Changing a Minibinder Against Rubrerythrin

A tryptophan near the C terminus of rubrerythrin from Methylococcaceae marks one end of a largely helical site, where hydrophobic patches lie among charged side chains. A 90-residue minibinder was modeled against this site. The structures were computed rather than measured, so every effect on binding is a prediction.

Target sequence: MKKHLRNFEQAKDVLDYGIDLHGQLGALYHALGRHSDQDRAKLVLDYLGHHERERGQALRRFEQIPDVNGLDVWLQFAPNPDIERLLADCAVRPDASVDDIVDIAMRFDAALIEIYQEASRQAESTPAKGLFDHLVDMATQERQRFVRDVEWVQDI

Starting binder: MISRKEIEDFLVEEVREVFGMPPSEARDVVRELMDAIERGDDPSVEDLVEKILERFKGASPLKQVELLYRLIDLVDFARFLVRRRREERR

This is the structural model for those sequences.
Amino acid sequence: MKKHLRNFEQAKDVLDYGIDLHGQLGALYHALGRHSDQDRAKLVLDYLGHHERERGQALRRFEQIPDVNGLDVWLQFAPNPDIERLLADCAVRPDASVDDIVDIAMRFDAALIEIYQEASRQAESTPAKGLFDHLVDMATQERQRFVRDVEWVQDI
Amino acid sequence: MISRKEIEDFLVEEVREVFGMPPSEARDVVRELMDAIERGDDPSVEDLVEKILERFKGASPLKQVELLYRLIDLVDFARFLVRRRREERR
Repeated sequence: MKKHLRNFEQAKDVLDYGIDLHGQLGALYHALGRHSDQDRAKLVLDYLGHHERERGQALRRFEQIPDVNGLDVWLQFAPNPDIERLLADCAVRPDASVDDIVDIAMRFDAALIEIYQEASRQAESTPAKGLFDHLVDMATQERQRFVRDVEWVQDI
Repeated sequence: MISRKEIEDFLVEEVREVFGMPPSEARDVVRELMDAIERGDDPSVEDLVEKILERFKGASPLKQVELLYRLIDLVDFARFLVRRRREERR
């Protein structure tokens, strides 16, 4: 029985998806790191794996706070299926270079930002819009810092 | 080729920007963090992170998550740079 992507029905579902994606990315980067013979790639993958896991844990900590406004707001859209295809494609690439790893990470970050942006549009004038605008802003800033730091990762 | 001083200078600017610390306080925090990282003292790194987060206990839940994200970024990148520098010296 195949597992299908489900429509998001509440703002909480979108946040749960992000938390789960961070966990899957952490596991993916860890697995790629175990297969790599390249010392630099192993360092980058260890960094990304731990970082993604910590991101997921931070969002879960937020989700568990009582009185967080907006998590029960009704939304209706589906995640982009390209995310699942990208996860599958990466799982069969055990020899990824540092450049490949950086590109993969940036593509996942962009995909998550797009999901939060759509959630913000769907939430419109509710408290959930503020939540997702904040998540978009956080994720965008993180991606920009990663792009800025890529020189250190690749040139060092 | 990256020096400890270069790592520290980068991190001090991040700490000042994110947490609004005076320059001397930010440098003390960064030096404590770097010392703990270089000796592999993960419990001391965790203690420092919690001390920083305590300053913002009165902030909104979303602001606290934002600050935790920024601390995760800072600590993880510092660890990466320290490990990278050690590998290059071998």

The binder laid its fourth helix along the site, while its N-terminal loop and first helix approached target W152 and R148. Each variant was compared with the parent sequence, meaning the best design up to that point.

1. For I72V with R84H, the predicted change in binding was a decrease. In the fourth helix, binder I72 had rested against target E54, while binder R84 had touched target I156 and hydrogen-bonded to the W152 backbone. The variant could not be placed on the target with confidence, so its contacts offered no explanation.

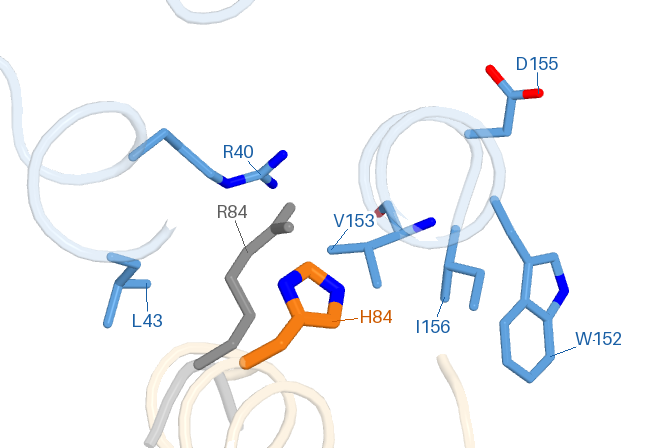
R84H near target R40, W152 and I156, with the old side chain gray, the new one orange and target residues blue. In every panel, a dashed line is a polar contact in that particular model; some don't hold up in repeat predictions, and the text doesn't count them.

2. Our model estimated that K63M with R70Y left binding about the same. Binder K63 had only grazed target H134, and methionine found no stable partner. Binder Y70 kept the arginine's packing against target R145 without its like charge, but that relief brought no net gain.

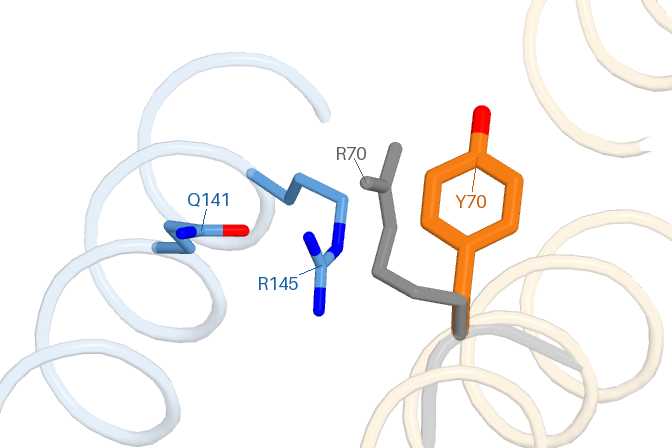
R70Y beside target Q141 and R145.

3. For binding to the target, I2L with E87L was predicted to be highly beneficial. In the N-terminal loop, binder L2 touched target W152 and I156 just as isoleucine had. Late in the fourth helix, binder E87 had sat near the similarly negative target D39, against which leucine now packed. Removing that repulsion was a plausible cause, although neither change was tested alone. Both entered the parent sequence.

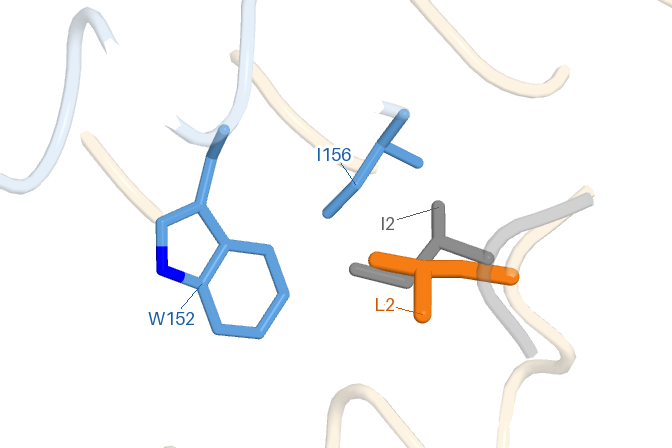
I2L beside target W152 and I156.

4. With E66R and Y69L, predicted binding suffered greatly. Binder R66 traded packing on target M138 for contact with H134 and a salt bridge to D137. Binder Y69 had spanned target R55, A58, L59, M138 and E142 and hydrogen-bonded to the R55 backbone, whereas leucine reached only R55 and L59. The new salt bridge apparently could not repay these losses in the middle of the site.

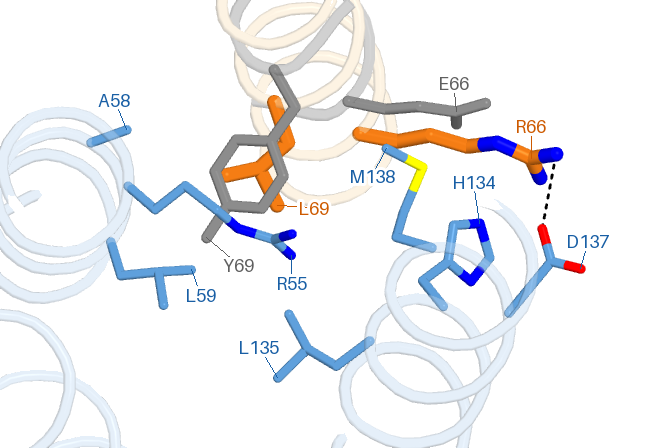
Y69L and E66R among target R55, L59, H134, D137 and M138.

5. When the binder took on D73S, its predicted engagement with the target was greatly enhanced. Binder D73, midway along the fourth helix, had made salt bridges with target R55 and R145 and a hydrogen bond to H51, but it lay close to the negative E142. Serine hydrogen-bonded to E142 instead and packed against R145, while binder E17 gained a salt bridge to target R148. A small, neutral residue seemed to suit these mixed charges better, even at the cost of ion pairs. The change was carried forward.

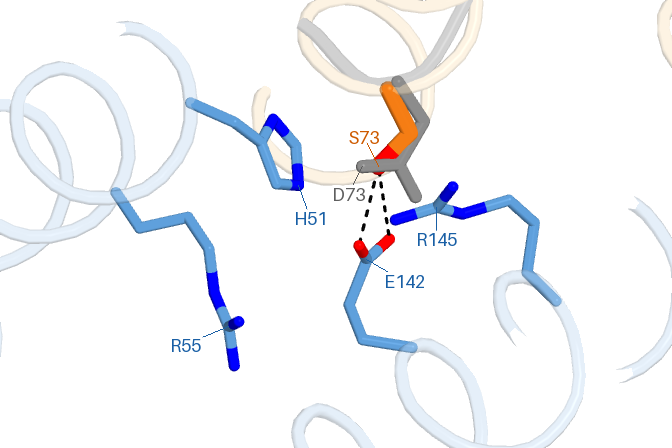
D73S among target H51, R55, E142 and R145.

6. For L2M with R84Y, the computed effect on binding was a decrease. Binder M2 reached target I156 as well as W152. Binder Y84 replaced a like-charge approach to target R40 with a hydrogen bond, but gave up the arginine's contacts with L43 and the D155 backbone. Hydrogen bonds from binder S73 to target E142 and from binder D76 to target H51 also disappeared, perhaps outweighing the gains.

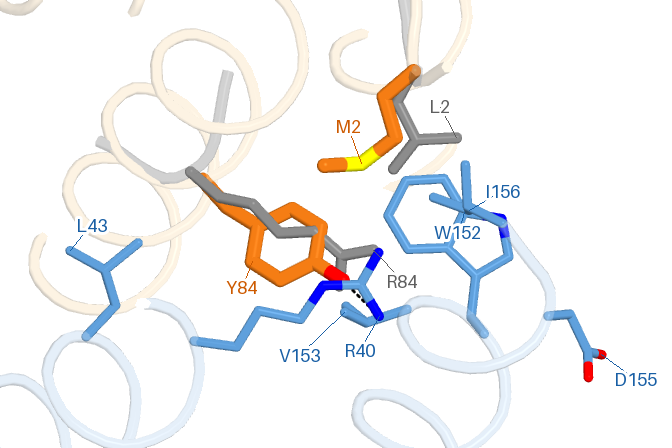
R84Y and L2M near target R40, W152, V153 and I156.

7. The model estimated that F10I with L62V sharply diminished binding. In the first helix, binder I10 still touched target W152. Early in the fourth, binder V62 kept target F62 and H134 but fell short of L131, and binder L81 lost target W152. Smaller, beta-branched residues may have filled these patches poorly, and they also tend to be less comfortable in helices.

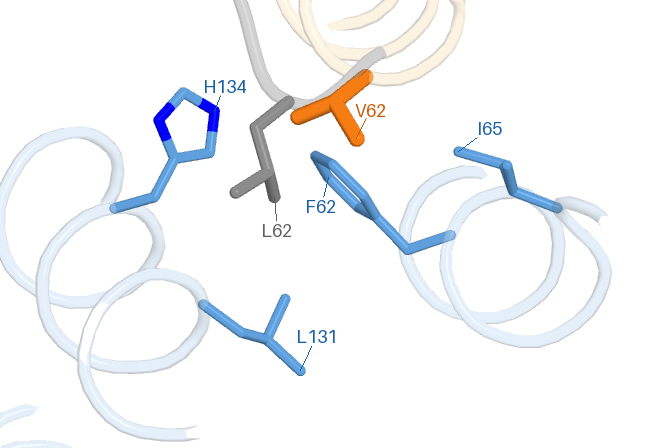
L62V facing target F62, L131 and H134.

8. For target binding, I7L with R84G was predicted to be highly detrimental. Binder position 7, in the first helix, was marginal to the interface with either side chain. Binder G84 lost the hydrogen bond to the target D155 backbone and only brushed L43 and I156. Glycine offers little packing and can loosen a helix, making it the likelier cause.

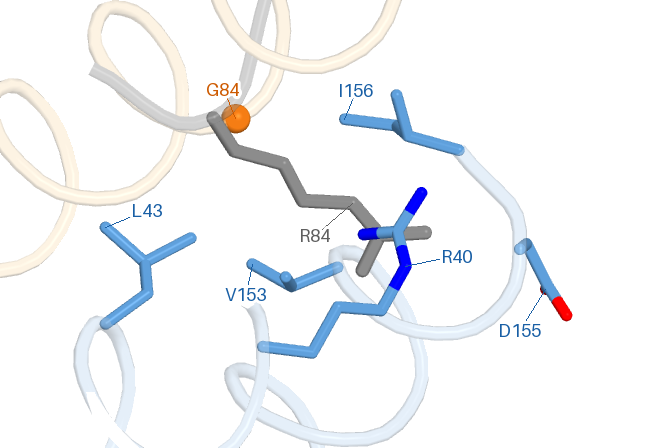
R84G near target R40, L43, D155 and I156.

9. In the case of F77L with R84V, modeled binding suffered badly. Binder F77, in the fourth helix, had touched target Y47, D149, W152 and V153, but leucine retained only D149. Binder V84 met target I156 while abandoning L43 and D155. Both changes shortened the helix's reach, so either could have contributed.

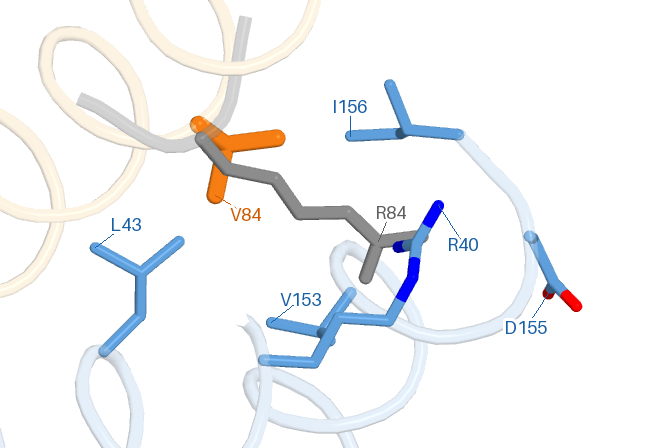
R84V near target L43, D155 and I156.

10. Once the binder took on S73H and F80H, its engagement was predicted to be roughly preserved. Binder H73 stayed against target R145 and hydrogen-bonded to D149 in place of E142. Binder H80 kept the phenylalanine's packing on target L43, V44 and Y47 and added a hydrogen bond to the I156 backbone. One flat ring apparently could stand in for another, but the parent sequence was retained.

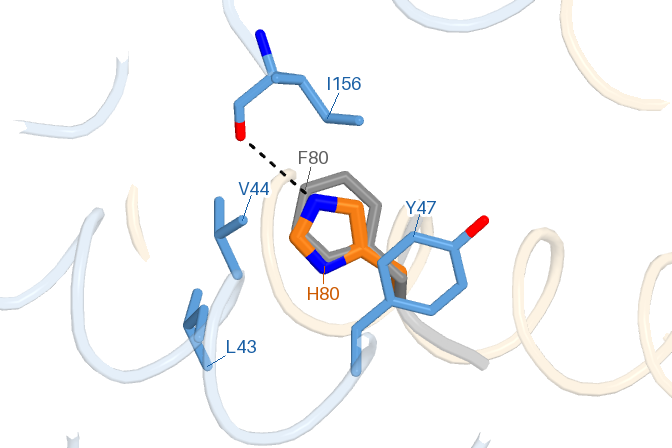
F80H against target L43, V44, Y47 and I156.

11. For V65M with R79K, the predicted shift in binding was downward. Binder M65 extended beyond target F62 to L135 and M138, while binder position 79 remained only faintly in touch with target H50. Elsewhere, binder F77 lost target Y47 and binder E17 lost its salt bridge to target R148. The longer methionine may have disturbed the fit, though the local contacts did not explain the decline.

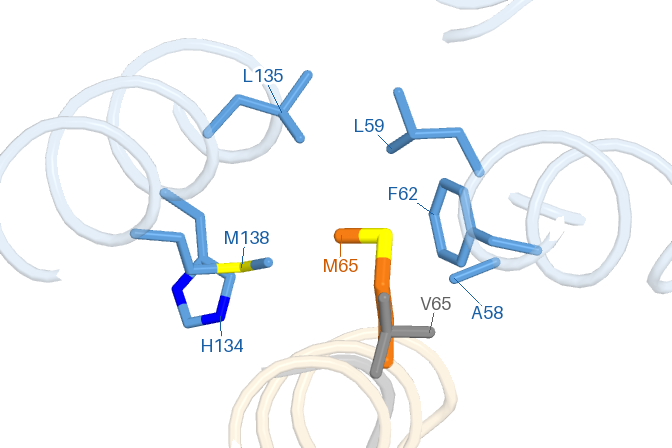
V65M near target F62, L135 and M138.

12. Our model estimated that L62F with R83M weakened binding. The new ring at binder position 62 kept the leucine's packing partners and added target I65 and V68. Binder M83 still lay against target L43 but could not form the arginine's salt bridge with D46. That lost pairing may have mattered more than the added packing, although the ring could also have been too bulky.

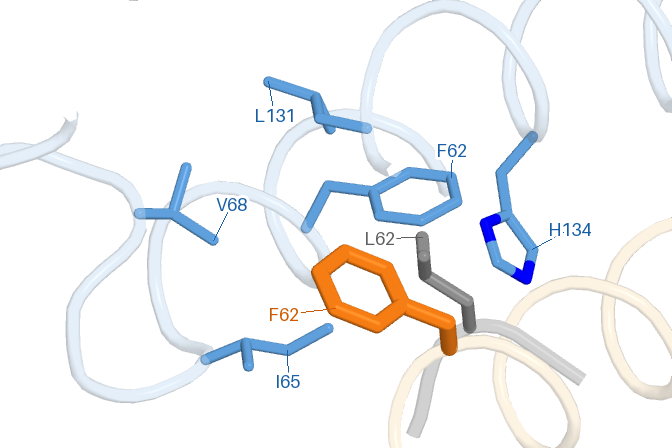
L62F among target F62, I65, V68, L131 and H134.

13. As for binding, F77E was predicted to be strongly detrimental. Binder E77 formed salt bridges with target R145 and R148, but it approached the negative D149 and lost Y47, W152 and V153. This single change, consistent with the earlier variant containing F77L, suggested that broad aromatic packing was worth more here than ion pairs.

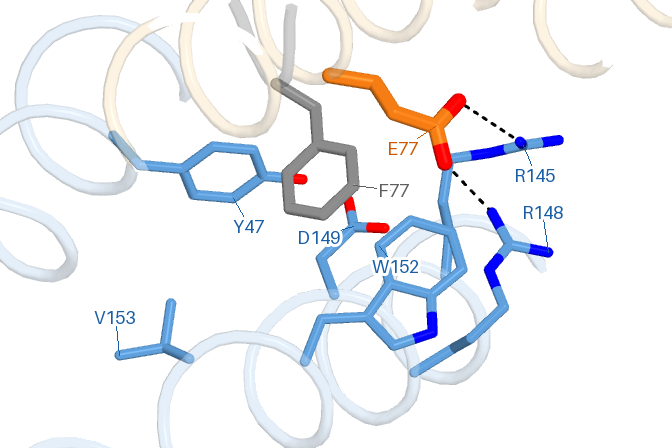
F77E among target Y47, R145, R148, D149 and W152.

14. With E14H and Y69H, predicted binding improved. In the first helix, binder E14 had lain near the like charge of target D149, whereas histidine hydrogen-bonded to both D149 and R145. Binder H69 gave up target L59 and M138 but kept R55 and A58 and hydrogen-bonded to E54 and E142. Histidine can both donate and accept hydrogen bonds, which probably suited these mixed surroundings. Binder S73 lost its bond to target E142, and binder D76 lost those to target H50 and H51. Both changes joined the parent sequence, with their separate contributions unknown.

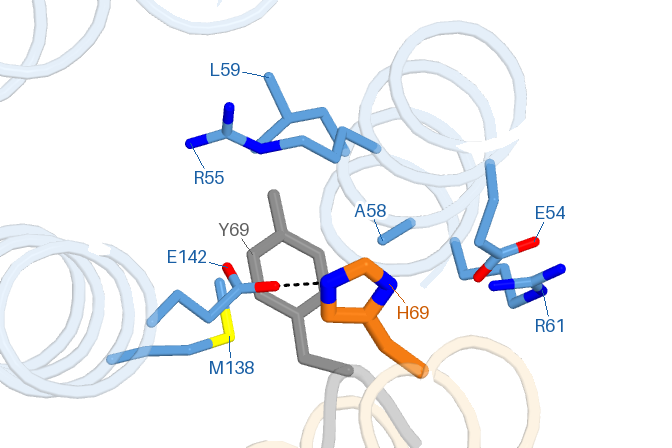
Y69H among target E54, R55, A58 and E142.

15. When the binder took on F10L and H14D, its modeled engagement was severely impaired. Binder L10 kept target W152 but lost the phenylalanine's contact with D149. Binder D14 gained a salt bridge to target R145, yet replaced the hydrogen bond to D149 with a like-charge approach. Repulsion and reduced packing may both have counted.

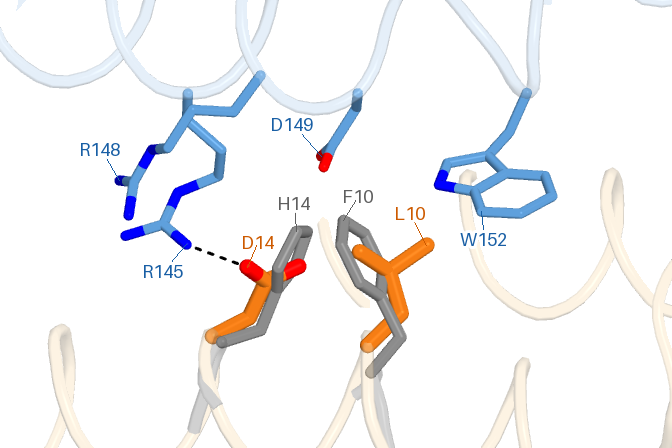
F10L and H14D near target R145, D149 and W152.

16. For I72V alone, the predicted change in binding was essentially none. Binder V72 rested against target E54 as isoleucine had, so the extra carbon seemed dispensable. This hinted that R84H had been the trouble in the first variant, although the parent sequence differed. Isoleucine stayed.

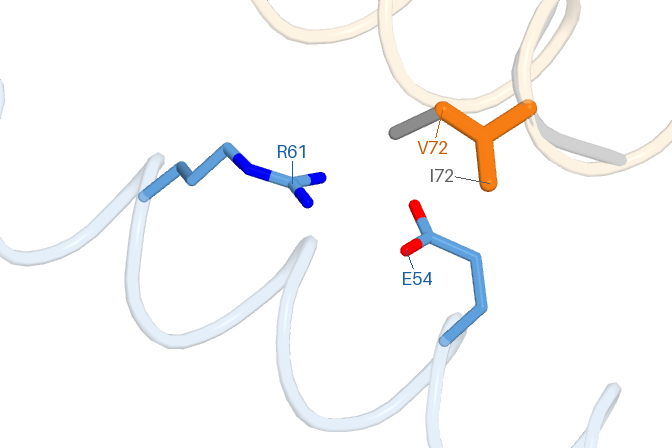
I72V beside target E54 and R61.

17. The model estimated that L62R did not appreciably change binding. Binder R62 kept target F62 and L131 and added I65, while losing the packing and backbone hydrogen bond with H134. Arginine's long hydrocarbon stem probably substituted for leucine, which remained in the parent sequence.

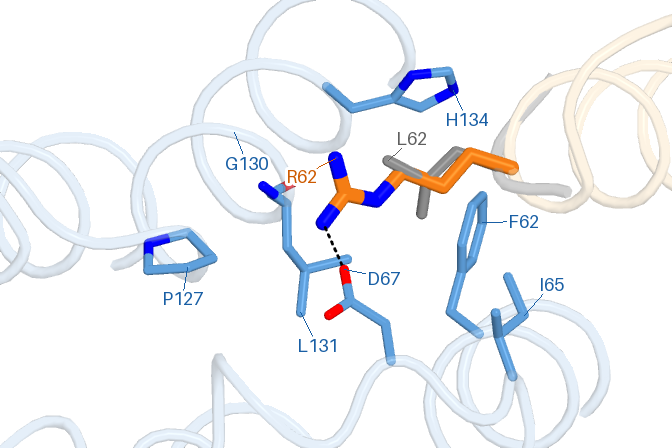
L62R near target F62, I65, L131 and H134.

18. For binding to the target, L68R with D76N was predicted to be about neutral. Binder R68 packed against target R61 as leucine had, despite their shared charge. Binder position 76 only skimmed target Y47 and E54 with either residue. Both positions seemed peripheral, and neither change was kept.

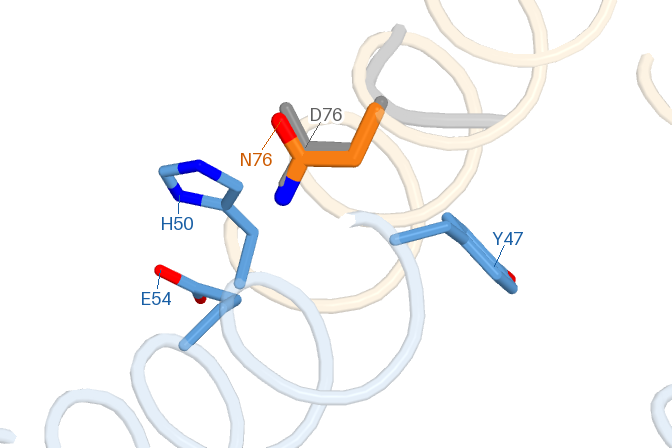
D76N near target Y47, H50 and E54.

The best design was variant 14, which carried I2L, E14H, Y69H, D73S and E87L and was predicted to bind far better than the starting binder, with a confidently modeled interface.

Final binder: MLSRKEIEDFLVEHVREVFGMPPSEARDVVRELMDAIERGDDPSVEDLVEKILERFKGASPLKQVELLHRLISLVDFARFLVRRRRLERR

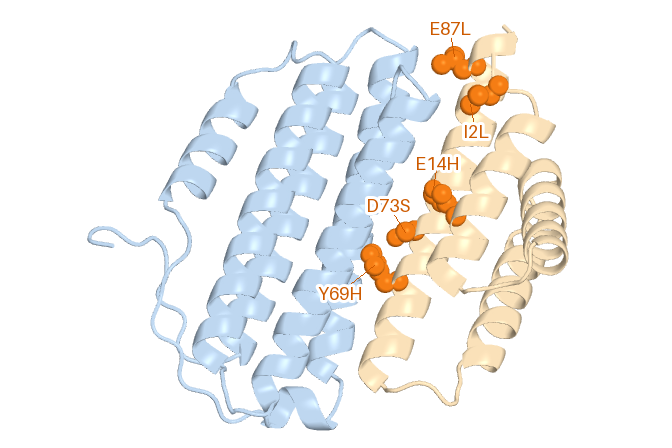
The final complex, with the target pale blue, the binder pale orange and side chains that differ from the start as orange spheres.

The predictions favor a binder that covers the hydrophobic patches at both ends of this site. At one end, binder F77 and a ring at 80 covered target L43, V44, Y47 and V153, while binder L2, F10 and L81 met target W152. At the other, binder position 62 suited a side chain long enough to reach target L131, with a compact valine at 65.

Around the target's acidic residues, the predictions favor uncharged partners: histidine at binder 14 near D149, histidine at 69 between E54 and E142, serine at 73, and leucine at 87 against D39. They also support keeping binder E17 for target R145 and R148, binder R83 for target D46, and binder R84, since every variant replacing it fared worse. Much of this evidence came from paired changes. The clearest things to avoid were an acid at binder 73 and the exchange of aromatic packing at 77 for salt bridges.